Side-chain swaps in a minibinder against the toxin RelE

The target is the bacterial addiction module toxin RelE.

Target sequence: MKKTKFVGIAQEEFLAEVTHYNKIKKGLGANLIVAVEKTAALALDLTQEFPHAGFPFAAGTRRIVVKGFPIFLVYKASSNDIIIFAVINQSRRSGSWSARSEANL

Starting binder sequence: MIGYLSDEEIKDVIIKLLRLAERGGAEDLQEILRELKKYSDSVLKRLKRILNSPDAKEKFKEWGFDDEAIFQAQSIIDLIDDVIEARARQ

Predicted complex (target, then binder):
């Protein structure tokens, strides 16, 4: 059984993005929730067969872009679990999340 | 399974792989794995040697890749090893 966990700040980031997209158009936040779940599940599935699946980021984490959104997940995947450390909007990306990433790891 | 690539074909494969890694999506990751699965272990080992070569970073800069894309070359090396290891278990 696969399990997706968000660390506290990542959960806050995710909810903020859901809120943001719902303000743009009703239902977009729900689409983001589904897209994040599908993206995390795929990253975990690929990692089970190919342990290095994903794109190296910082401090042993990996990143993967969420389908249909300019958002990437910073994560670590094991055989049964994926832990999401950050949810980053690429259009607002800056060096500040790099420093936060190291603090949270 | 493809057992030989010319020098020009090797370059084209590496460029394709690096561009997929730049995009960084789940479908791009699947396409990287599909591309690697086309090639024999011999070709994969040759790709890995080129990606690990001392001049790889300068070559990739000449091809138009930035430092972030060049950083992702290590992920391709690791995935090559994963593909070879997965085949050995079958």
């Amino acid at each position: 059984m696969k399990k997706t966990k968000f660390v506290g700040i990542a959960q806050e980031e995710f909810l903020a993005e859901v809120t943001h997209y719902n303000k743009i158009k009703k239902g977009l936040g729900a689409n983001l929730i589904v897209a994040v779940e599908k993206t995390a599940a795929l990253a975990l599935d690929l990692t089970q067969e190919f342990p290095h699946a994903g794109f190296p980021f910082a401090a042993g984490t990996r990143r993967i872009v969420v389908k249909g959104f300019p958002i990437f997940l910073v994560y670590k995947a094991s055989s049964n679990d994926i832990i999401i450390f950050a949810v980053i909007n690429q259009s607002r990306r800056s060096g500040s999340w790099s420093a936060r990433s190291e603090a949270n790891l | 399974m493809i057992g030989y690539l010319s020098d020009e074909e090797i370059k084209d494969v590496i460029i394709k792989l690096l561009r997929l890694a730049e995009r960084g999506g789940a479908e791009d990751l699947q396409e990287i794995l599909r591309e690697l699965k086309k090639y024999s272990d011999s070709v994969l080992k040759r790709l890995k040697r080129i990606l690990n070569s001392p001049d790889a970073k300068e070559k990739f800069k000449e091809w138009g890749f930035d430092d972030e894309a060049i950083f992702q070359a290590q992920s391709i090396i690791d995935l090559i090893d994963d593909v070879i290891e997965a085949r050995a278990r079958q």

Nothing here has been measured; every structure and outcome is a computational prediction.

The first variant carries the binder swaps A21S and K37Q. As far as binding goes, the pair is predicted to be beneficial. In helix 1, S21 keeps alanine's contact with target F55 and adds a backbone hydrogen bond to target R63. In helix 2, Q37 only grazes target F50, where lysine packed. The new bond may help, as may removing a charge beside a nonpolar ring, but neither swap is isolated. Both carry forward in the incumbent, the best design so far.

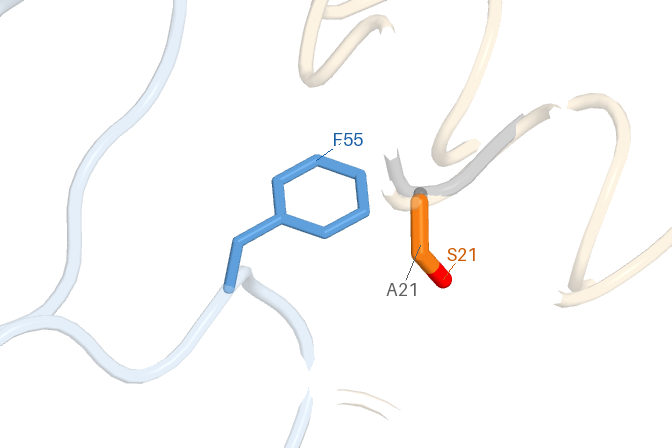
A21S beside target F55, with the old side chain in gray, the new in orange and the target in blue. Dashes in these pictures mark polar contacts in a single prediction; the text counts only contacts that most of the models share.

L20R with L29F is predicted to make the binder stick less tightly. Position 20 remains marginal to target F55. In helix 2, F29 meets the same target residues as leucine: L46, A53, G54 and F55. Elsewhere some contacts form, but binder E68 loses its salt bridge to target R63 and binder F71 leaves target P56, suggesting that the larger ring shifts the fit. The incumbent stays.

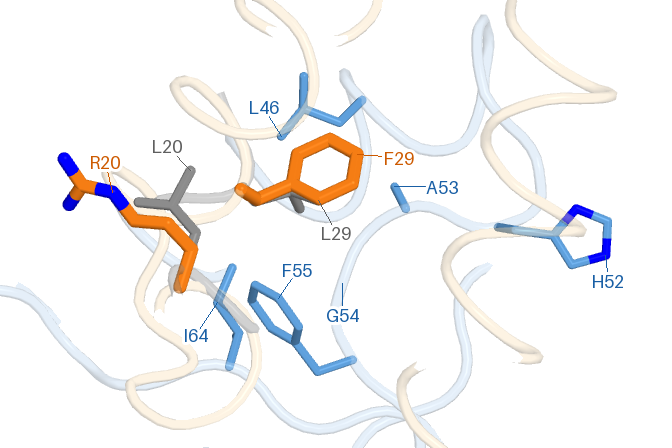
L29F and L20R with target L46, H52, A53, G54, F55 and I64.

If G24Y, Q72F and R89A were made, predicted binding would be essentially untouched. Loop residue Y24 keeps the main-chain hydrogen bond with target V65 and adds packing against target F55 and R63. In helix 5, F72 gives up glutamine's contact with target F55 and its hydrogen bond to the target P56 backbone, while A89 loses a faint contact with target E49. Gains and losses may cancel, and the swaps are not kept.

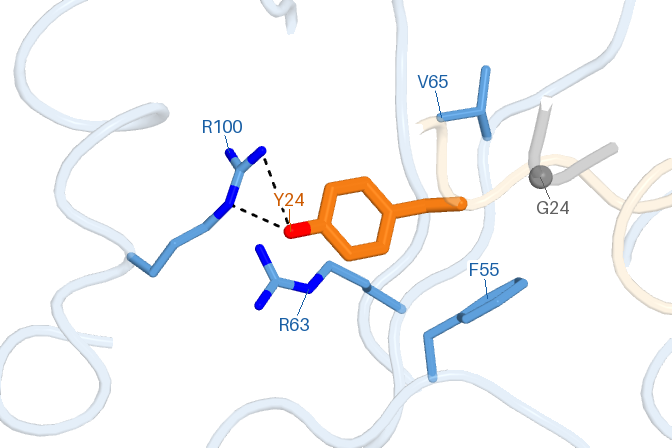
G24Y with target F55, R63, V65 and R100.

With I32M, Q37W and Q90K, modelled binding is about the same. M32 lies against target F55 as isoleucine did, W37 restores packing against target F50, and position 90 stays clear of the target. Added contact need not bring an advantage, and the incumbent stands.

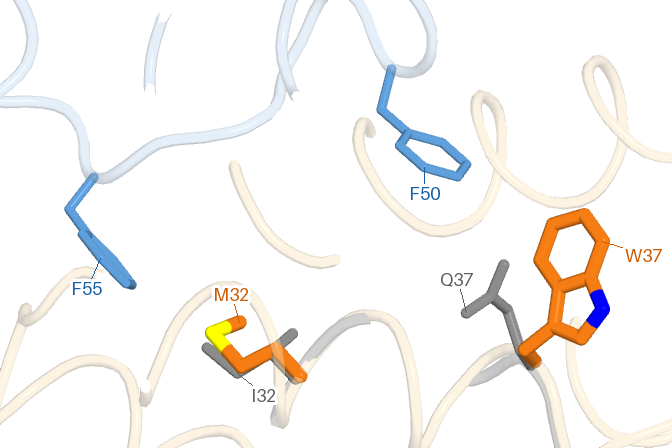
I32M and Q37W with target F50 and F55.

For predicted binding, the combination of R23F, A26V and L29V is detrimental. F23 settles against target V65, and V26 keeps alanine's contacts with target L42 and I64. V29, however, retains only target A53 and F55, losing L46 and G54, and binder E68 and F71 again lose their partners. Valine is plausibly too short to fill leucine's place. The variant is dropped.

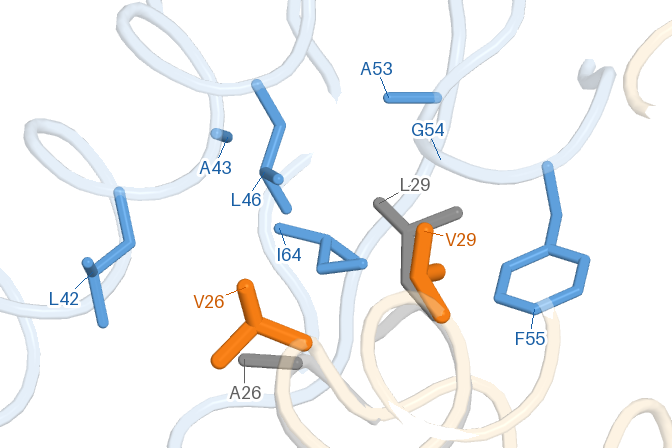
L29V and A26V with target L42, A43, L46, A53, G54, F55 and I64.

Put simply, A26I, D78R and A86V are expected to make the binder stick more tightly. In helix 2, I26 reaches target T39 and A43 as well as L42 and I64, and binder L29 now also meets target I64. In helix 5, R78 rests against target H52 as aspartate did, and V86 packs against target F50, which alanine only brushed. Fuller cover of nonpolar surface is a likely reason, though the credit cannot be divided. This variant becomes the incumbent.

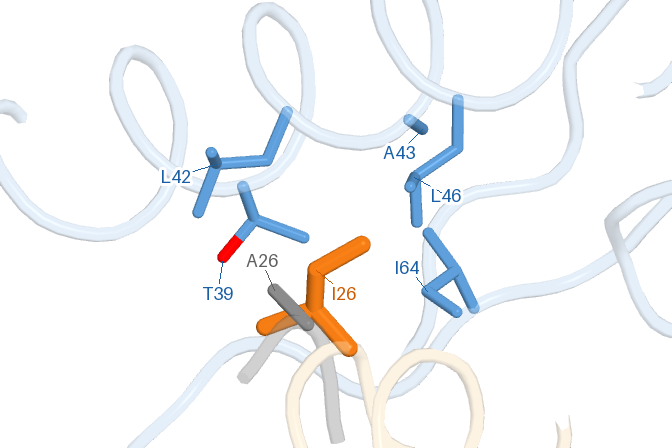
A26I with target T39, L42, A43, L46 and I64.

Were E27D and Q72R made, computed binding would probably change little. The shorter D27 preserves the salt bridge to target K67. R72 loses glutamine's hold on target F55 and P56, and binder E68 and F71 also disengage, while binder L79 gains target H52. That stretch of helix 5, from 68 to 72, seems to contribute little. Neither swap is adopted.

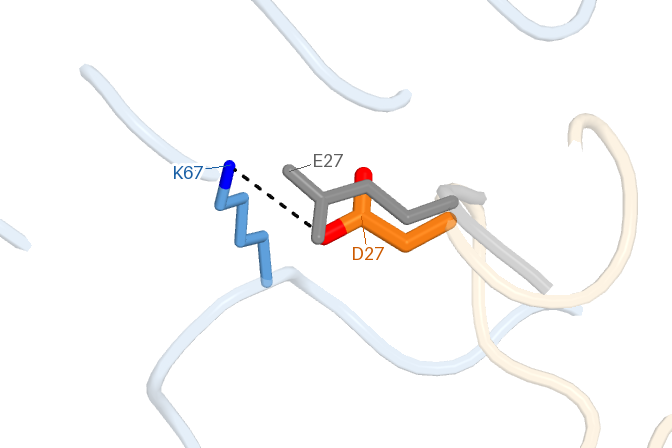
E27D beside target K67.

On the matter of G24Q and D82F, predicted binding suffers badly, and no reliable placement of the binder emerges. In the incumbent, G24 bonds to the target V65 backbone, while D82, in helix 5, lies against the target loop of F50, P51 and H52 and hydrogen bonds to both the backbone and side chain of H52. A phenyl ring cannot make those bonds to H52, which may explain the result, although G24Q could contribute. Both are discarded.

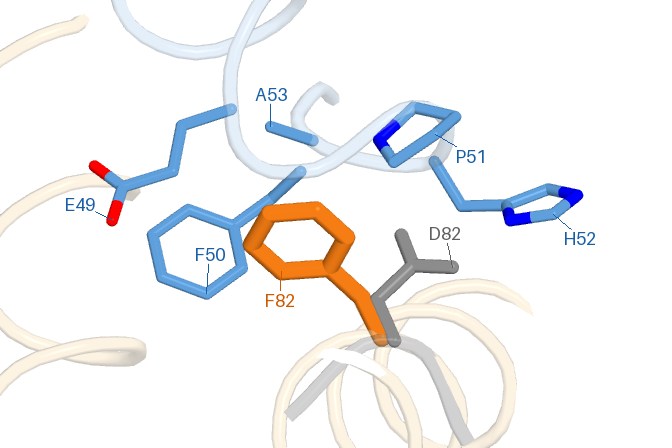
D82F, superposed on the earlier design's pose, with target E49, F50, P51, H52 and A53.

Where binding is concerned, R23V, D67E and D82P are predicted to be highly detrimental. The modelled complex is too uncertain to supply new contacts. In the incumbent, R23 only skims target V65 and D67 has no lasting target contact, so suspicion falls on proline, which removes the carboxylate facing target H52 and tends to disrupt helices. The incumbent remains.

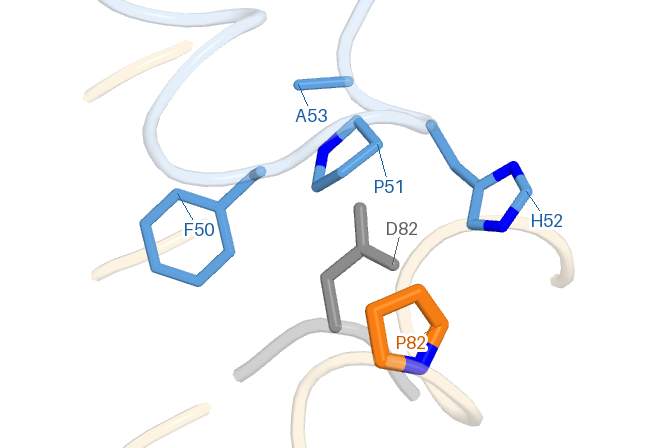
D82P with target F50, P51, H52 and A53.

I26F, Q37N and D82I together are expected to make the binder stick far less tightly, and its position becomes uncertain. Isoleucine cannot replace aspartate's hydrogen bonds to target H52, and F26 may be too bulky for the space among target T39, L42, A43 and I64. Binder Q37 has little contact to lose. None is retained.

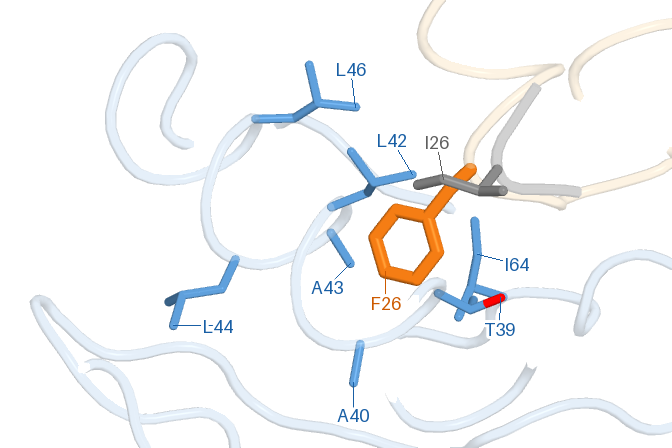
I26F, superposed on the earlier design's pose, with target residues including T39, L42, A43 and I64.

If L29Y, L33E and R78H were made, predicted binding would be severely compromised. No dependable complex results. The incumbent's L29 and L33 cover nonpolar surface that includes target L46, F50 and F55, so a larger, hydroxyl-bearing ring and a carboxylate are probably poor substitutes. Any effect of H78 beside target H52 cannot be separated out. The variant is set aside.

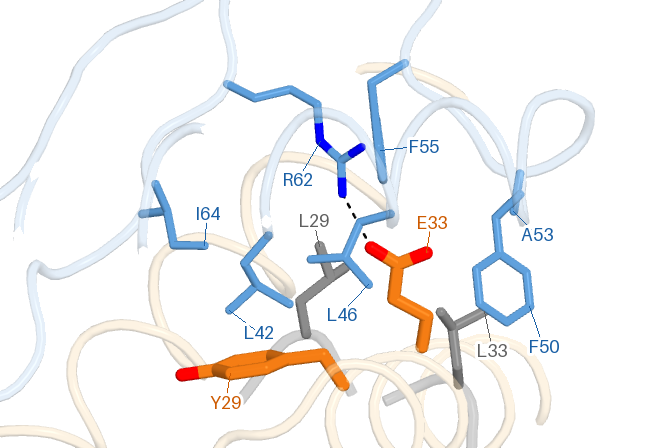
L29Y and L33E with target L42, L46, F50, A53, F55, R62 and I64.

Under L20M, E27D and D67E, computed binding is largely unaffected. M20 remains at the fringe of target F55, E67 makes no steady target contact, and D27 again pairs with target K67. Either acid appears to serve at position 27. The incumbent is unchanged.

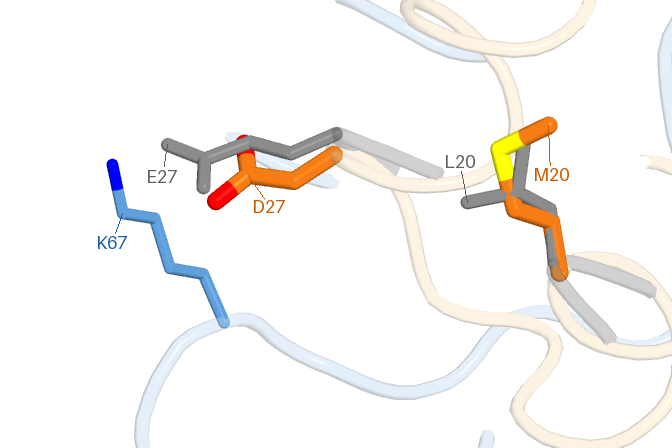
E27D and L20M with target K67.

As far as binding goes, S21E with L33K is predicted to be strongly detrimental. E21 still meets target F55, and K33 keeps leucine's contacts with target L46 and F50, even adding a salt bridge to target E49, while binder E68 loses its bridge to target R63. The contacts alone do not explain so large a decline. One possibility is the cost of stripping water from charges placed against nonpolar side chains. Neither swap survives.

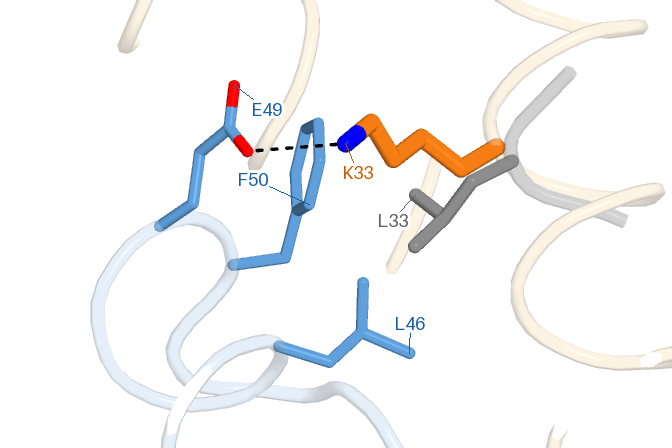
L33K with target L46, E49 and F50.

S21A, G24A and L29F make the modelled binder hold much less tightly. A21 keeps target F55, and A24 touches it too while preserving the backbone bond with target V65. F29 loses target I64, however, and binder I26, L33 and L79 lose target A43, L46 and A53, respectively. As before, phenylalanine at 29 accompanies losses elsewhere, as though it props the surfaces apart. The incumbent holds.

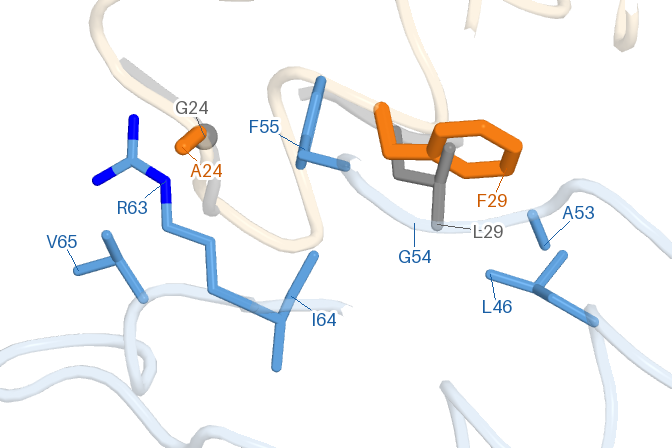
L29F and G24A with target L46, A53, G54, F55, R63, I64 and V65.

With R23V, Q72K and V86K in place, binding would be expected to stay much the same. V23 remains peripheral to target V65, and K72 lets go of target F55 and P56. K86 keeps valine's contact with target F50 and forms a salt bridge with target E49. The changes may offset one another or simply matter little, and they are not carried forward.

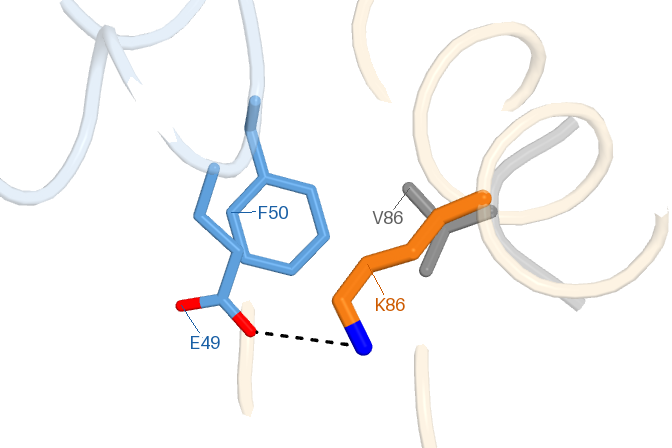
V86K with target E49 and F50.

In the case of L29R and R78Q, predicted binding suffers greatly. Q78 still lies against target H52. R29 hydrogen bonds to the backbone of target H52, A53 and G54, but abandons leucine's packing with L46, G54 and I64 and brings its positive charge near target R62. Binder S21, L33 and L79 also lose packing. The new bonds apparently cannot repay the repulsion and the poorer nonpolar fit. The variant is dropped.

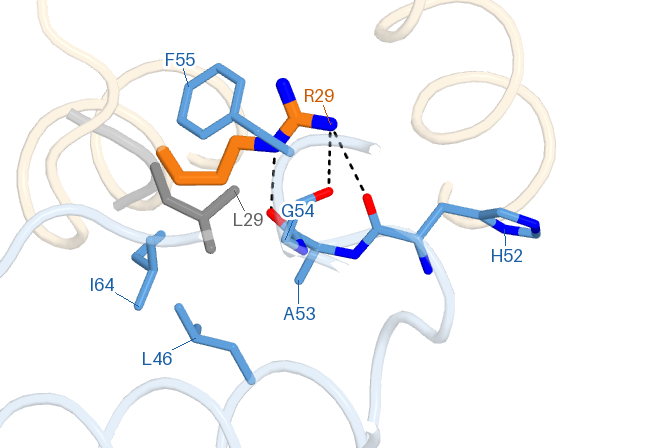
L29R with target L46, H52, A53, G54, F55 and I64.

For binding to RelE, L29Y, Q72T and V83T are computed to be very detrimental, leaving no trustworthy docked arrangement. Other variants shed the contacts of binder Q72 with little consequence. The likelier causes are therefore tyrosine crowding the site of L29 and threonine placing a hydroxyl where V83 meets target F50. The incumbent stays.

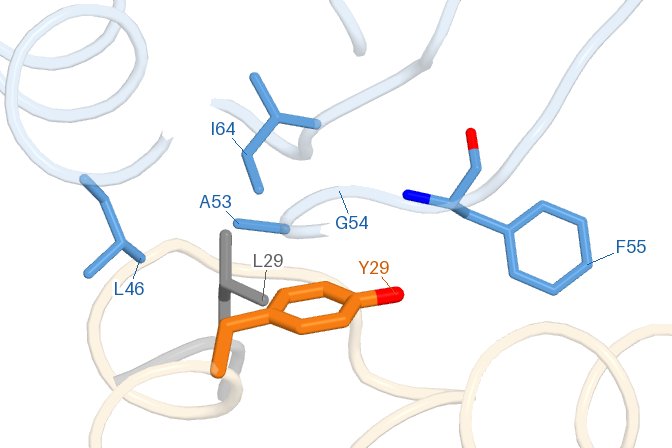
L29Y with target L46, A53, G54, F55 and I64.

Put simply, S75V, D82H and V86H are predicted to make the binder stick far less tightly. In the incumbent these positions face target P56 and the F50 to H52 loop. The variant docks differently, with V75 against target G8, H86 against target K23, and H82 without a steady partner. This fits a role for D82 in locating the binder, although the other swaps may share the blame. None is kept.

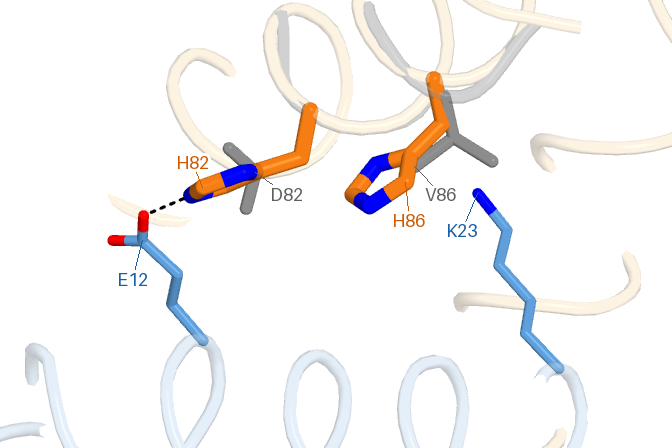
D82H and V86H with target E12 and K23, the earlier binder superposed on the variant's pose.

The best design overall is the incumbent carrying A21S, A26I, K37Q, D78R and A86V. It is predicted to bind better than the starting design, and its interface is modelled with confidence.

Final binder sequence: MIGYLSDEEIKDVIIKLLRLSERGGIEDLQEILRELQKYSDSVLKRLKRILNSPDAKEKFKEWGFDDEAIFQAQSIIRLIDDVIEVRARQ

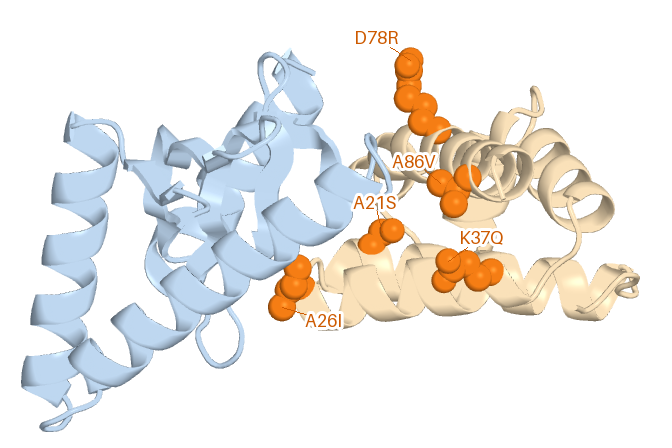
The whole final complex, with the target pale blue, the binder pale orange and side chains that differ from the start as orange spheres.

The predictions favor a binder that covers the nonpolar surface around target L42, L46, F50, F55 and I64 with well-fitted aliphatic side chains: isoleucine at 26, leucine at 29 and 33, and valine at 83. Size seems to matter as much as hydrophobicity, since every variant with a smaller, aromatic or charged residue at 29 fares worse. They also favor aspartate at binder position 82, hydrogen bonded to target H52. Every variant that replaces it loses or changes the binding arrangement, although each carries other swaps too.

The edges appear more forgiving. The predictions accept either acid at binder position 27 opposite target K67, valine or lysine at 86, and varied residues at 72, and the best design keeps a small residue at 21 and a backbone bond from 24 to target V65. What they disfavor is charge against the nonpolar patch, aromatic bulk at 29 and loss of the carboxylate at 82. In these variants, a new salt bridge or hydrogen bond does not make up for a poorly matched center.